# Substitutions in a minibinder against a Bacillales HNH nuclease domain

The binder covered a surface formed by the target's C-terminal strand and tail, the loop leading into that strand, and neighbouring helices and loops. The target was an HNH nuclease domain-containing protein from Bacillales, and the binder a miniprotein of 81 residues. All structures and binding effects described here were computed, not measured.

Target sequence: MKRERNLIVEHHFNEWTELLKKHDNICFYCGVRMTKTPGIKQRTRDHMIPISKGGSDKIENIVPACRSCNSKKGKLTFDEFLEKIGKVKPIIKQYH

Starting binder sequence: QLEVDENNVVIVESPEDIEELAEVLRKDRAEYLRKLKALLRQGKREVNIPAVLETEDGKRPAVVRLSREFAERLIKILEEQ

Here is the predicted structure of the unmutated complex.
Amino acid sequence: MKRERNLIVEHHFNEWTELLKKHDNICFYCGVRMTKTPGIKQRTRDHMIPISKGGSDKIENIVPACRSCNSKKGKLTFDEFLEKIGKVKPIIKQYH
Amino acid sequence: QLEVDENNVVIVESPEDIEELAEVLRKDRAEYLRKLKALLRQGKREVNIPAVLETEDGKRPAVVRLSREFAERLIKILEEQ
């Protein structure tokens, strides 16, 4: 019944809160304003490349997404899910 | 071409930036008019639009940050055919 301390959570949590602030608590995929409370609008950490497919748990692989979108995405990658939902996002090209 | 900072925030600082952004949004004009107007009704000084940054290395999540003033100008441009 004893719990071990999770030291990694503190560093990831700080990065997570900064990421949420940058996105103004808006779901990246559908644009809904997310909440802390449980429900379909609850904010979640979406992995761009799922862990099951070799993705990392580093912040660079995290997208803020509502629970509804994260569930719809399932095991798809970021690119696959964007294709599925029809590219309703502005595409900003940055070439060197 | 719109500039992007080190935090994947798209910089919109000039009328030319607004025109370029309007061109990017043109295919989804009706949806973005609705979204921008709804965001502005919330009384916020800035609006954030989720965007996809397309680079040589792939796609990344990004945010377009607009002042209220620039968002209003963008709406006017999008309303014009």
């Amino acid at each position: 019944m004893k719990r071990e301390r999770n030291l990694i959570v503190e560093h990831h949590f700080n990065e997570w809160t900064e990421l949420l602030k940058k996105h103004d608590n808006i779901c990246f995929y559908c644009g809904v304003r997310m909440t802390k409370t449980p429900g379909i609008k609850q904010r979640t950490r979406d992995h761009m490349i799922p862990i099951s497919k070799g993705g990392s748990d580093k912040i660079e692989n995290i997208v803020p997404a509502c629970r509804s979108c994260n569930s719809k995405k399932g095991k798809l990658t970021f690119d696959e899910f964007l294709e599925k939902i029809g590219k309703v996002k502005p595409i900003i090209k940055q070439y060197h | 071409q719109l500039e992007v900072d080190e935090n994947n925030v798209v910089i919109v600082e000039s009328p030319e930036d607004i025109e370029e952004l309007a061109e990017v949004l043109r295919k989804d004009r009706a949806e973005y008019l609705r979204k921008l107007k709804a965001l502005l009704r919330q009384g916020k000084r800035e609006v954030n639009i989720p965007a996809v940054l397309e680079t040589e290395d792939g796609k990344r999540p990004a945010v377009v940050r607009l002042s209220r003033e620039f968002a209003e100008r963008l709406i006017k441009i999008l309303e014009e055919q």

Each variant was made from the running best and compared with it, beginning with the starting design.

## The binder's first strand and N-terminal loop

With Asn48Phe/Pro50Tyr, the binder was predicted to bind the target less avidly. Binder Asn48 had hydrogen-bonded to target Asp24, whereas phenylalanine, which has no polar side-chain group, only lay against Asp24 and Lys22. Binder Tyr50 kept the proline's contact with target Phe28 and hydrogen-bonded to the His23 backbone, but lost Lys89. Two new rings may have been too bulky for this stretch of strand.

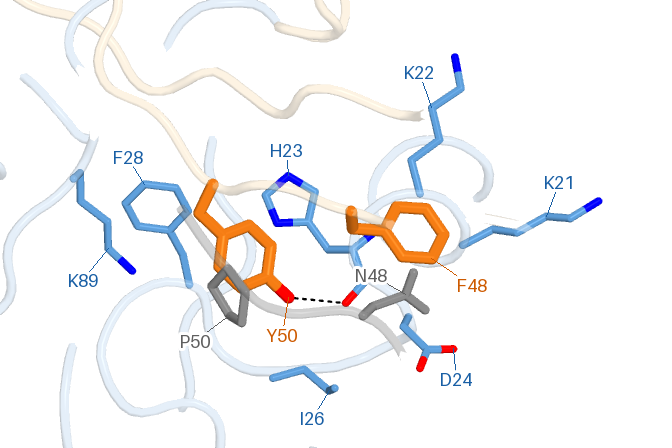
Asn48Phe/Pro50Tyr near target Lys22, His23, Asp24, Phe28 and Lys89, with old side chains gray, new ones orange and target residues blue. Dashes in these pictures mark polar contacts in a single prediction; the text goes by what most predictions agree on, which may be fewer bonds.

Val4Gln/Asn7Trp rendered the binder far less potent at binding the target in the model. Binder Val4 had rested on target Gln94, and the backbone of binder Asn7 had hydrogen-bonded to target Lys22. The binder now adopted a different pose, with Gln4 making no lasting contact and Trp7 among target Phe28, Tyr29, Leu82, Ile85, Lys87 and Val88. The indole's largely hydrophobic new surroundings apparently did not make up for the original arrangement.

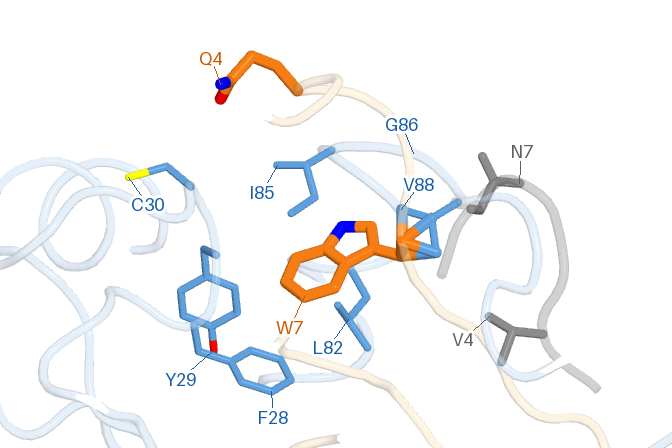
Val4Gln/Asn7Trp with the old binder laid onto the new pose, showing target Phe28, Tyr29, Leu82, Ile85 and Val88.

Upon Tyr32Leu/Val52Leu, the complex was predicted to form less readily. Binder Tyr32, in the second helix, had hydrogen-bonded to the backbone of target Val88 and leaned on Pro90; leucine did neither. In the first strand, Leu52 kept the valine's backbone pairing with target Pro90 and Ile92, and added Phe78 and Ile91 to its contacts with Phe28, Leu82 and Lys89. Losing the tyrosine may have outweighed this extra packing.

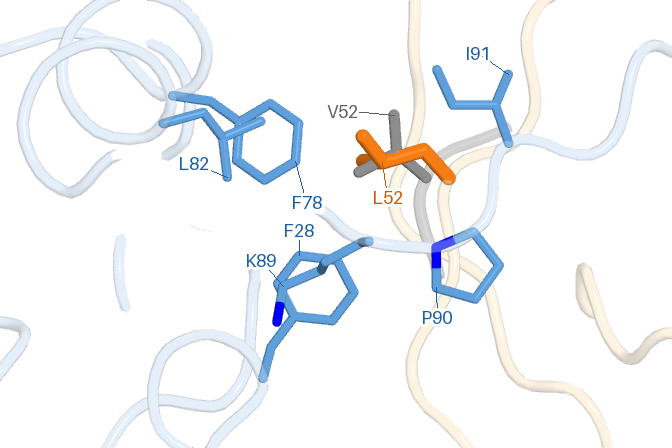
Val52Leu among target Phe28, Phe78, Leu82, Lys89, Pro90 and Ile91.

What Tyr32Trp/Val52Thr produced was much weaker predicted binding. Binder Trp32 had no stable hold on the target, and the pose shifted. Thr52 hydrogen-bonded to target His23, giving up both the valine's hydrophobic contacts and its backbone pairing. Threonine has nearly the shape of valine, but its hydroxyl plausibly suited the Phe28 and Leu82 patch poorly, although the tryptophan could also have caused the shift.

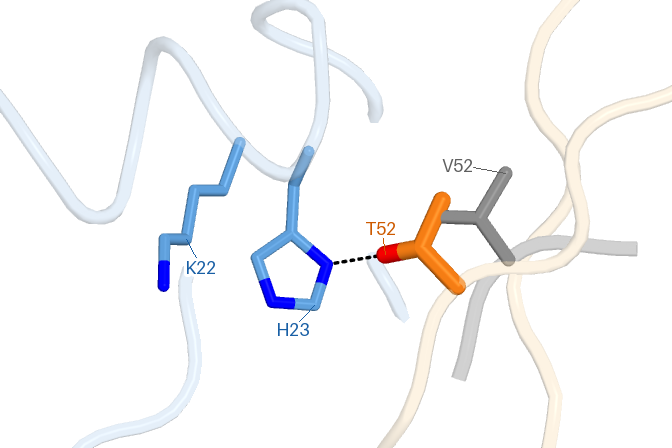
Val52Thr near target Lys22 and His23, with the old binder laid onto the new pose.

With Leu53Asn/Ala62Glu, the modelled binder bound far less avidly. Binder Leu53 had lain across target Ile92 and Gln94; asparagine still touched Ile92 and hydrogen-bonded to the Gln94 backbone. In the second strand, Ala62 had only grazed target His23 and Phe28, while Glu62 met Ile92 in a shifted pose. Binder Glu54 lost its backbone bond to Gln94. Polar groups beside the hydrophobic Ile92 may have unsettled the strand pairing.

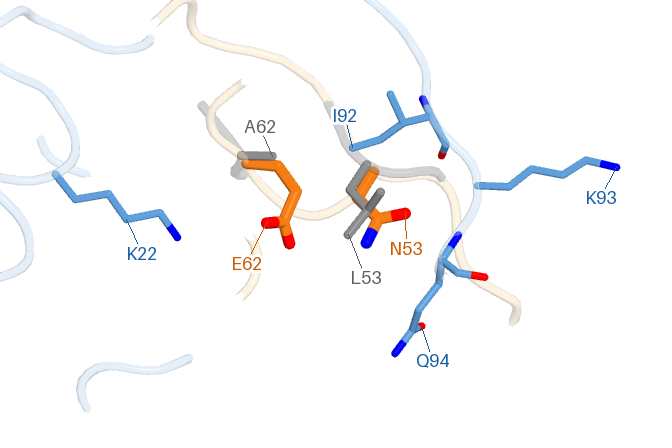
Leu53Asn/Ala62Glu with target Lys22, Ile92, Lys93 and Gln94.

Val4Leu/Arg65Glu left the binder less potent in the prediction. Leu4 failed to keep the valine's contact with target Gln94, and binder Glu65 lost the arginine's faint contact with target Lys22. Binder Leu2 and Val10 also came away from target Ile92, and Asn7 lost its bond to Lys22. This suggested a loosened N-terminal loop, for which new contacts from binder Glu54, Thr55 and Arg60 did not compensate.

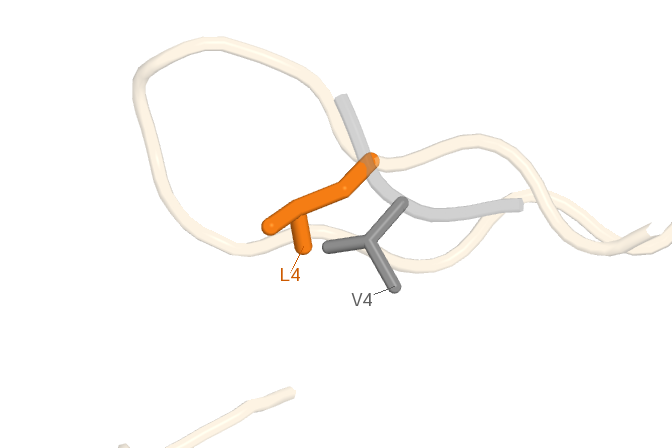
Val4Leu with the old binder laid onto the new pose and no target residue close enough to be drawn.

Upon Leu2Arg/Glu56Gln, the modelled complex formed less readily. Binder Leu2 had nestled against target Ile92, whereas arginine merely brushed Ile92 and Lys93. Binder Gln56 lost the glutamate's marginal contacts with target Gln94 and His96, and binder Val4 left Gln94. A positive charge was probably a poor replacement for leucine between an isoleucine and a lysine.

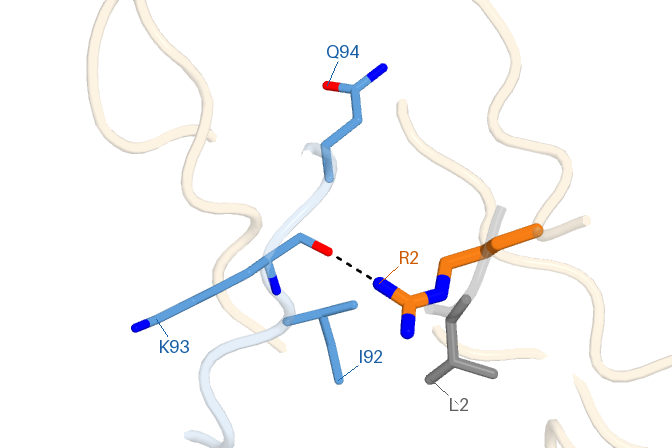
Leu2Arg near target Ile92, Lys93 and Gln94, with the old binder laid onto the new pose.

What Asn48Tyr/Glu56Lys produced was essentially unaltered predicted binding. Binder Tyr48 exchanged the hydrogen bond to target Asp24 for packing on Lys22 and Asp24, while Lys56 only skimmed target His96. Binder Pro50 gained a contact with target Ile26. The asparagine's hydrogen bond thus seemed dispensable, and a ring at position 48 tolerable in this combination. The starting design remained the running best.

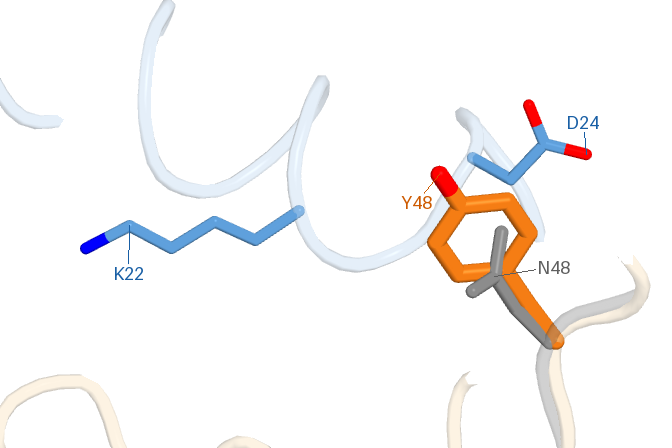
Asn48Tyr beside target Lys22 and Asp24.

## The target's Pro90 and Ile92

With Val10Phe/Val52Phe, the binder was expected to bind less avidly. Binder Phe10 sat on target Ile92 as the valine had. Phe52 kept its backbone pairing and reached further, to target Met48 and Phe78. However, binder Leu2 lost Ile92, Tyr32 lost Pro90, and Glu54 lost its backbone bond to Gln94. The larger rings may have displaced their neighbours, a cost that a new salt bridge from binder Glu31 to target Lys87 did not offset.

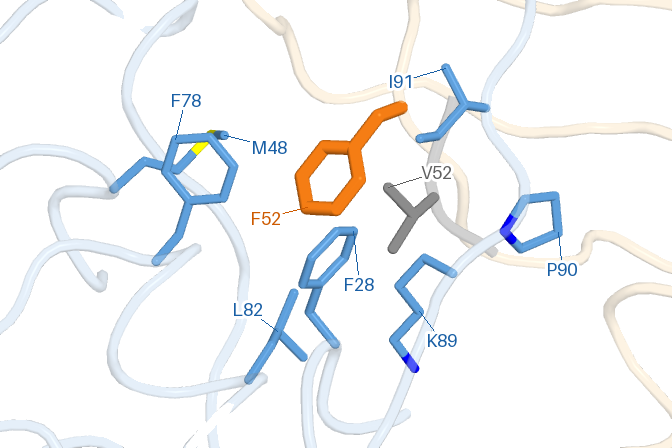
Val52Phe among target Phe28, Met48, Phe78, Leu82, Lys89, Pro90 and Ile91.

Val24Lys/Leu25Phe rendered the binder neither more nor less potent in the model. Both original residues, in the binder's first helix, had touched target Pro90. Phe25 continued to do so, while Lys24 extended to Ile92 and hydrogen-bonded to the Ile91 backbone. Binder Val4 lost target Gln94. The helix appeared to tolerate larger side chains, but the substitutions were not carried forward.

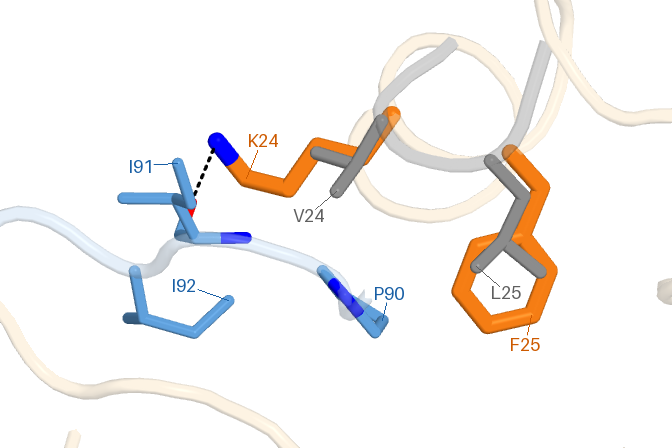
Val24Lys/Leu25Phe beside target Pro90, Ile91 and Ile92.

## The binder's two strands and the target's Lys22 region

Upon Asn48Val/Arg65Glu, the complex was predicted to form more readily, and this variant became the running best. Binder Val48 gave up the hydrogen bond to target Asp24 and packed on His23 and Asp24. Glu65, like the arginine, scarcely reached target Lys22. Binder Arg60 gained contacts with target Met48 and the backbone of target Glu60. Valine's compact shape and preference for strands may have helped, though its effect was not isolated.

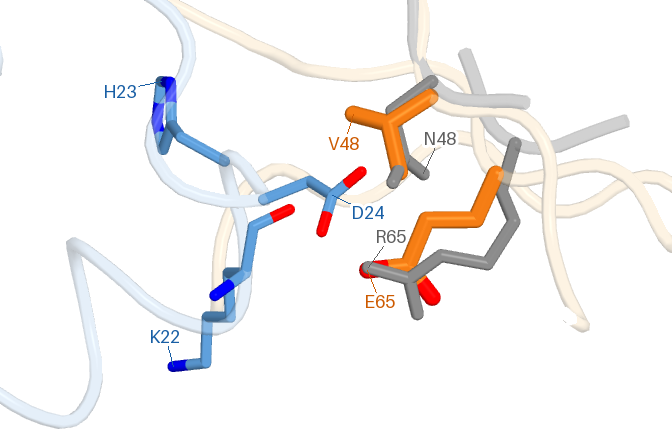
Asn48Val/Arg65Glu near target Lys22, His23 and Asp24.

What Leu53Val/Arg60Leu produced was about the same computed binding, so the running best stood. Binder Val53 kept target Gln94 but no longer reached Ile92. Binder Leu60 lost the arginine's hydrogen bond and only grazed target Met48 and Phe78. The recently acquired Arg60 contacts therefore looked inessential, and a smaller hydrophobic side chain seemed adequate at position 53.

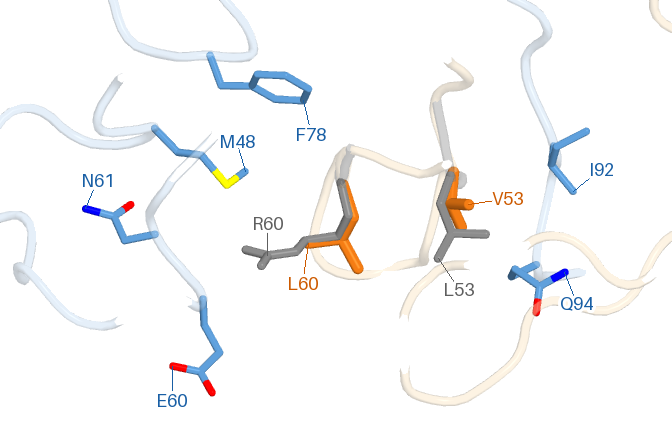
Leu53Val/Arg60Leu with target Met48, Glu60, Phe78, Ile92 and Gln94.

With Lys59Arg/Glu65Arg, the binder was predicted to bind more avidly, making this the new running best. The restored binder Arg65 now hydrogen-bonded to the backbones of target Lys21 and Lys22, where a guanidinium group can donate to carbonyl oxygens and glutamate cannot. Binder Arg59, like the lysine, only brushed target Met48, Phe78 and Asp79, so its own contacts explained little. Binder Glu3 and Asn7 also gained hydrogen bonds to target Gln94 and Lys22, respectively. Neither substitution could be credited alone.

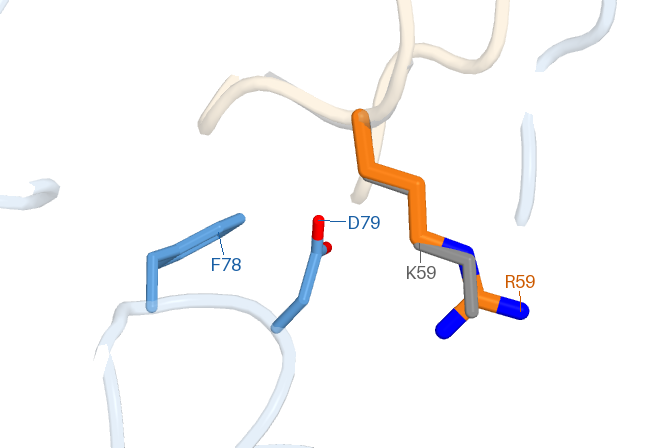
Lys59Arg near target Phe78 and Asp79.

## The binder's N-terminus and the target's C-terminus

Gln1Met/Glu3Lys left the binder's predicted potency about where it had been, and was not kept. Binder Gln1 had no persistent contact in the running best, and methionine only skimmed target Lys93, Gln94 and Tyr95. Lys3 lost the glutamate's hydrogen bond to Gln94, but the backbone of binder Leu2 gained one to that residue. This exchange may have balanced out at a flexible chain end.

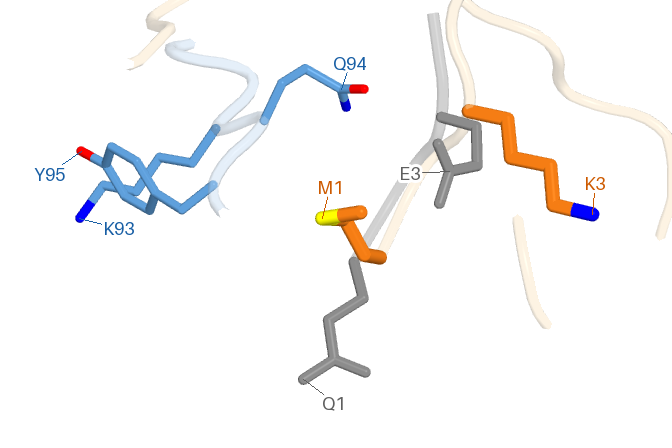
Gln1Met/Glu3Lys beside target Lys93, Gln94 and Tyr95.

Upon Leu2Ala/Glu56Met, the modelled complex formed far less readily. Binder Ala2 lost the leucine's contact with target Ile92, presumably being too short. Met56 still lay on target Tyr95 but lacked the hydrogen bond that Glu56 made to the His96 backbone in the running best. Binder Glu3 also lost its bond to Gln94. Both substitutions appeared to loosen the hold on the target's C-terminal segment.

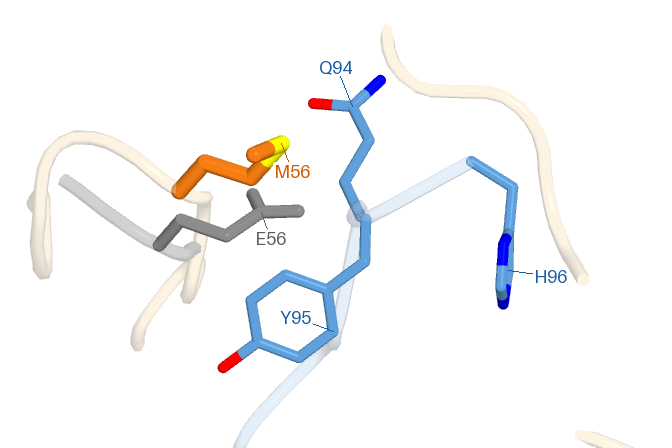
Glu56Met beside target Gln94, Tyr95 and His96.

What Leu2Gln/Val48Phe produced was much weaker predicted binding. Polar Gln2 did not settle on target Ile92, and binder Phe48 lay on target Lys22 and Asp24, losing the valine's contact with His23. Binder Glu3 and Asn7 lost their hydrogen bonds, and binder Asp28 left target Val88. Since a ring had once been tolerated at position 48, the loss of Leu2 seemed the likelier cause, though the two were not separated.

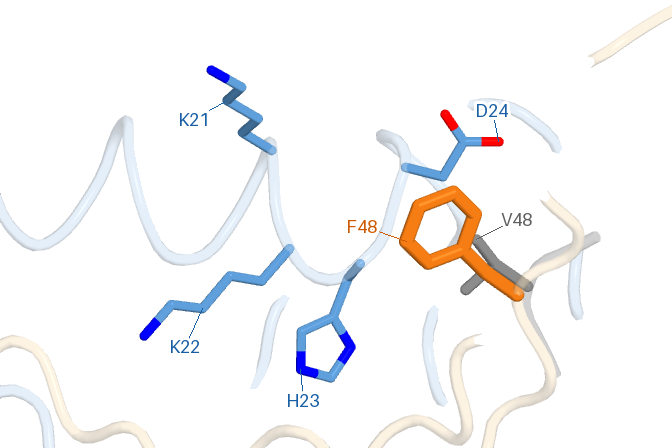
Val48Phe near target Lys21, Lys22, His23 and Asp24.

## The interface as a whole

The best design overall came from the Lys59Arg/Glu65Arg variant. Because position 65 had reverted, it differed from the start only by Asn48Val/Lys59Arg. It was predicted to bind far better than the starting design, with a confidently modelled interface.

Final binder sequence: QLEVDENNVVIVESPEDIEELAEVLRKDRAEYLRKLKALLRQGKREVVIPAVLETEDGRRPAVVRLSREFAERLIKILEEQ

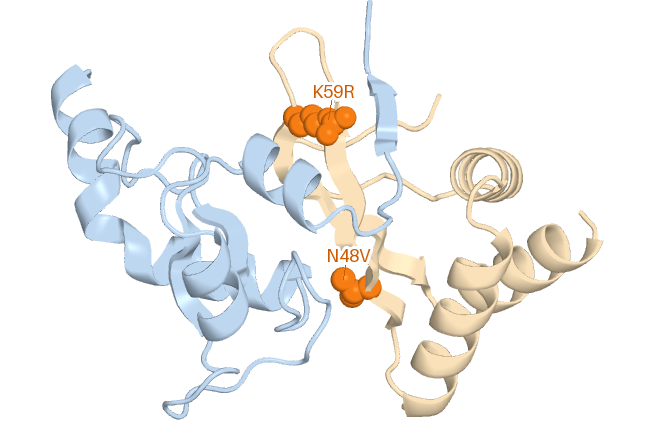
The final complex, with the target pale blue, the binder pale orange and the side chains that differ from the start as orange spheres.

The predictions favored a binder strand paired with the target's C-terminal strand, through backbone bonds from binder Val52 and Glu54 to target Pro90, Ile92 and Gln94. Around it they favored aliphatic side chains: Leu2, Val4 and Val10 over target Ile92, valine at 52, and leucine or valine at 53. Binder Tyr32 supplied both a ring for Pro90 and a hydrogen bond to the Val88 backbone. Binder Pro50 and Pro61 covered target Phe28, although Pro61 was never varied.

At the edges, the preferred combination had compact Val48 against target His23 and Asp24, Arg65 at the backbone of Lys21 and Lys22, Glu56 at the target's tail, and arginine at 59. Binder positions 1, 3, 24, 25 and 60 appeared more permissive.

Because substitutions came in pairs, these preferences remained inferences. The predictions argued against shortening Leu2 or making it polar, replacing Val4 or Tyr32, putting bulk or a hydroxyl at 52, placing tryptophan at 7, and introducing polar residues at 53 and 62 together. Extra contacts brought no predicted benefit when the pose or the strand pairing was disturbed.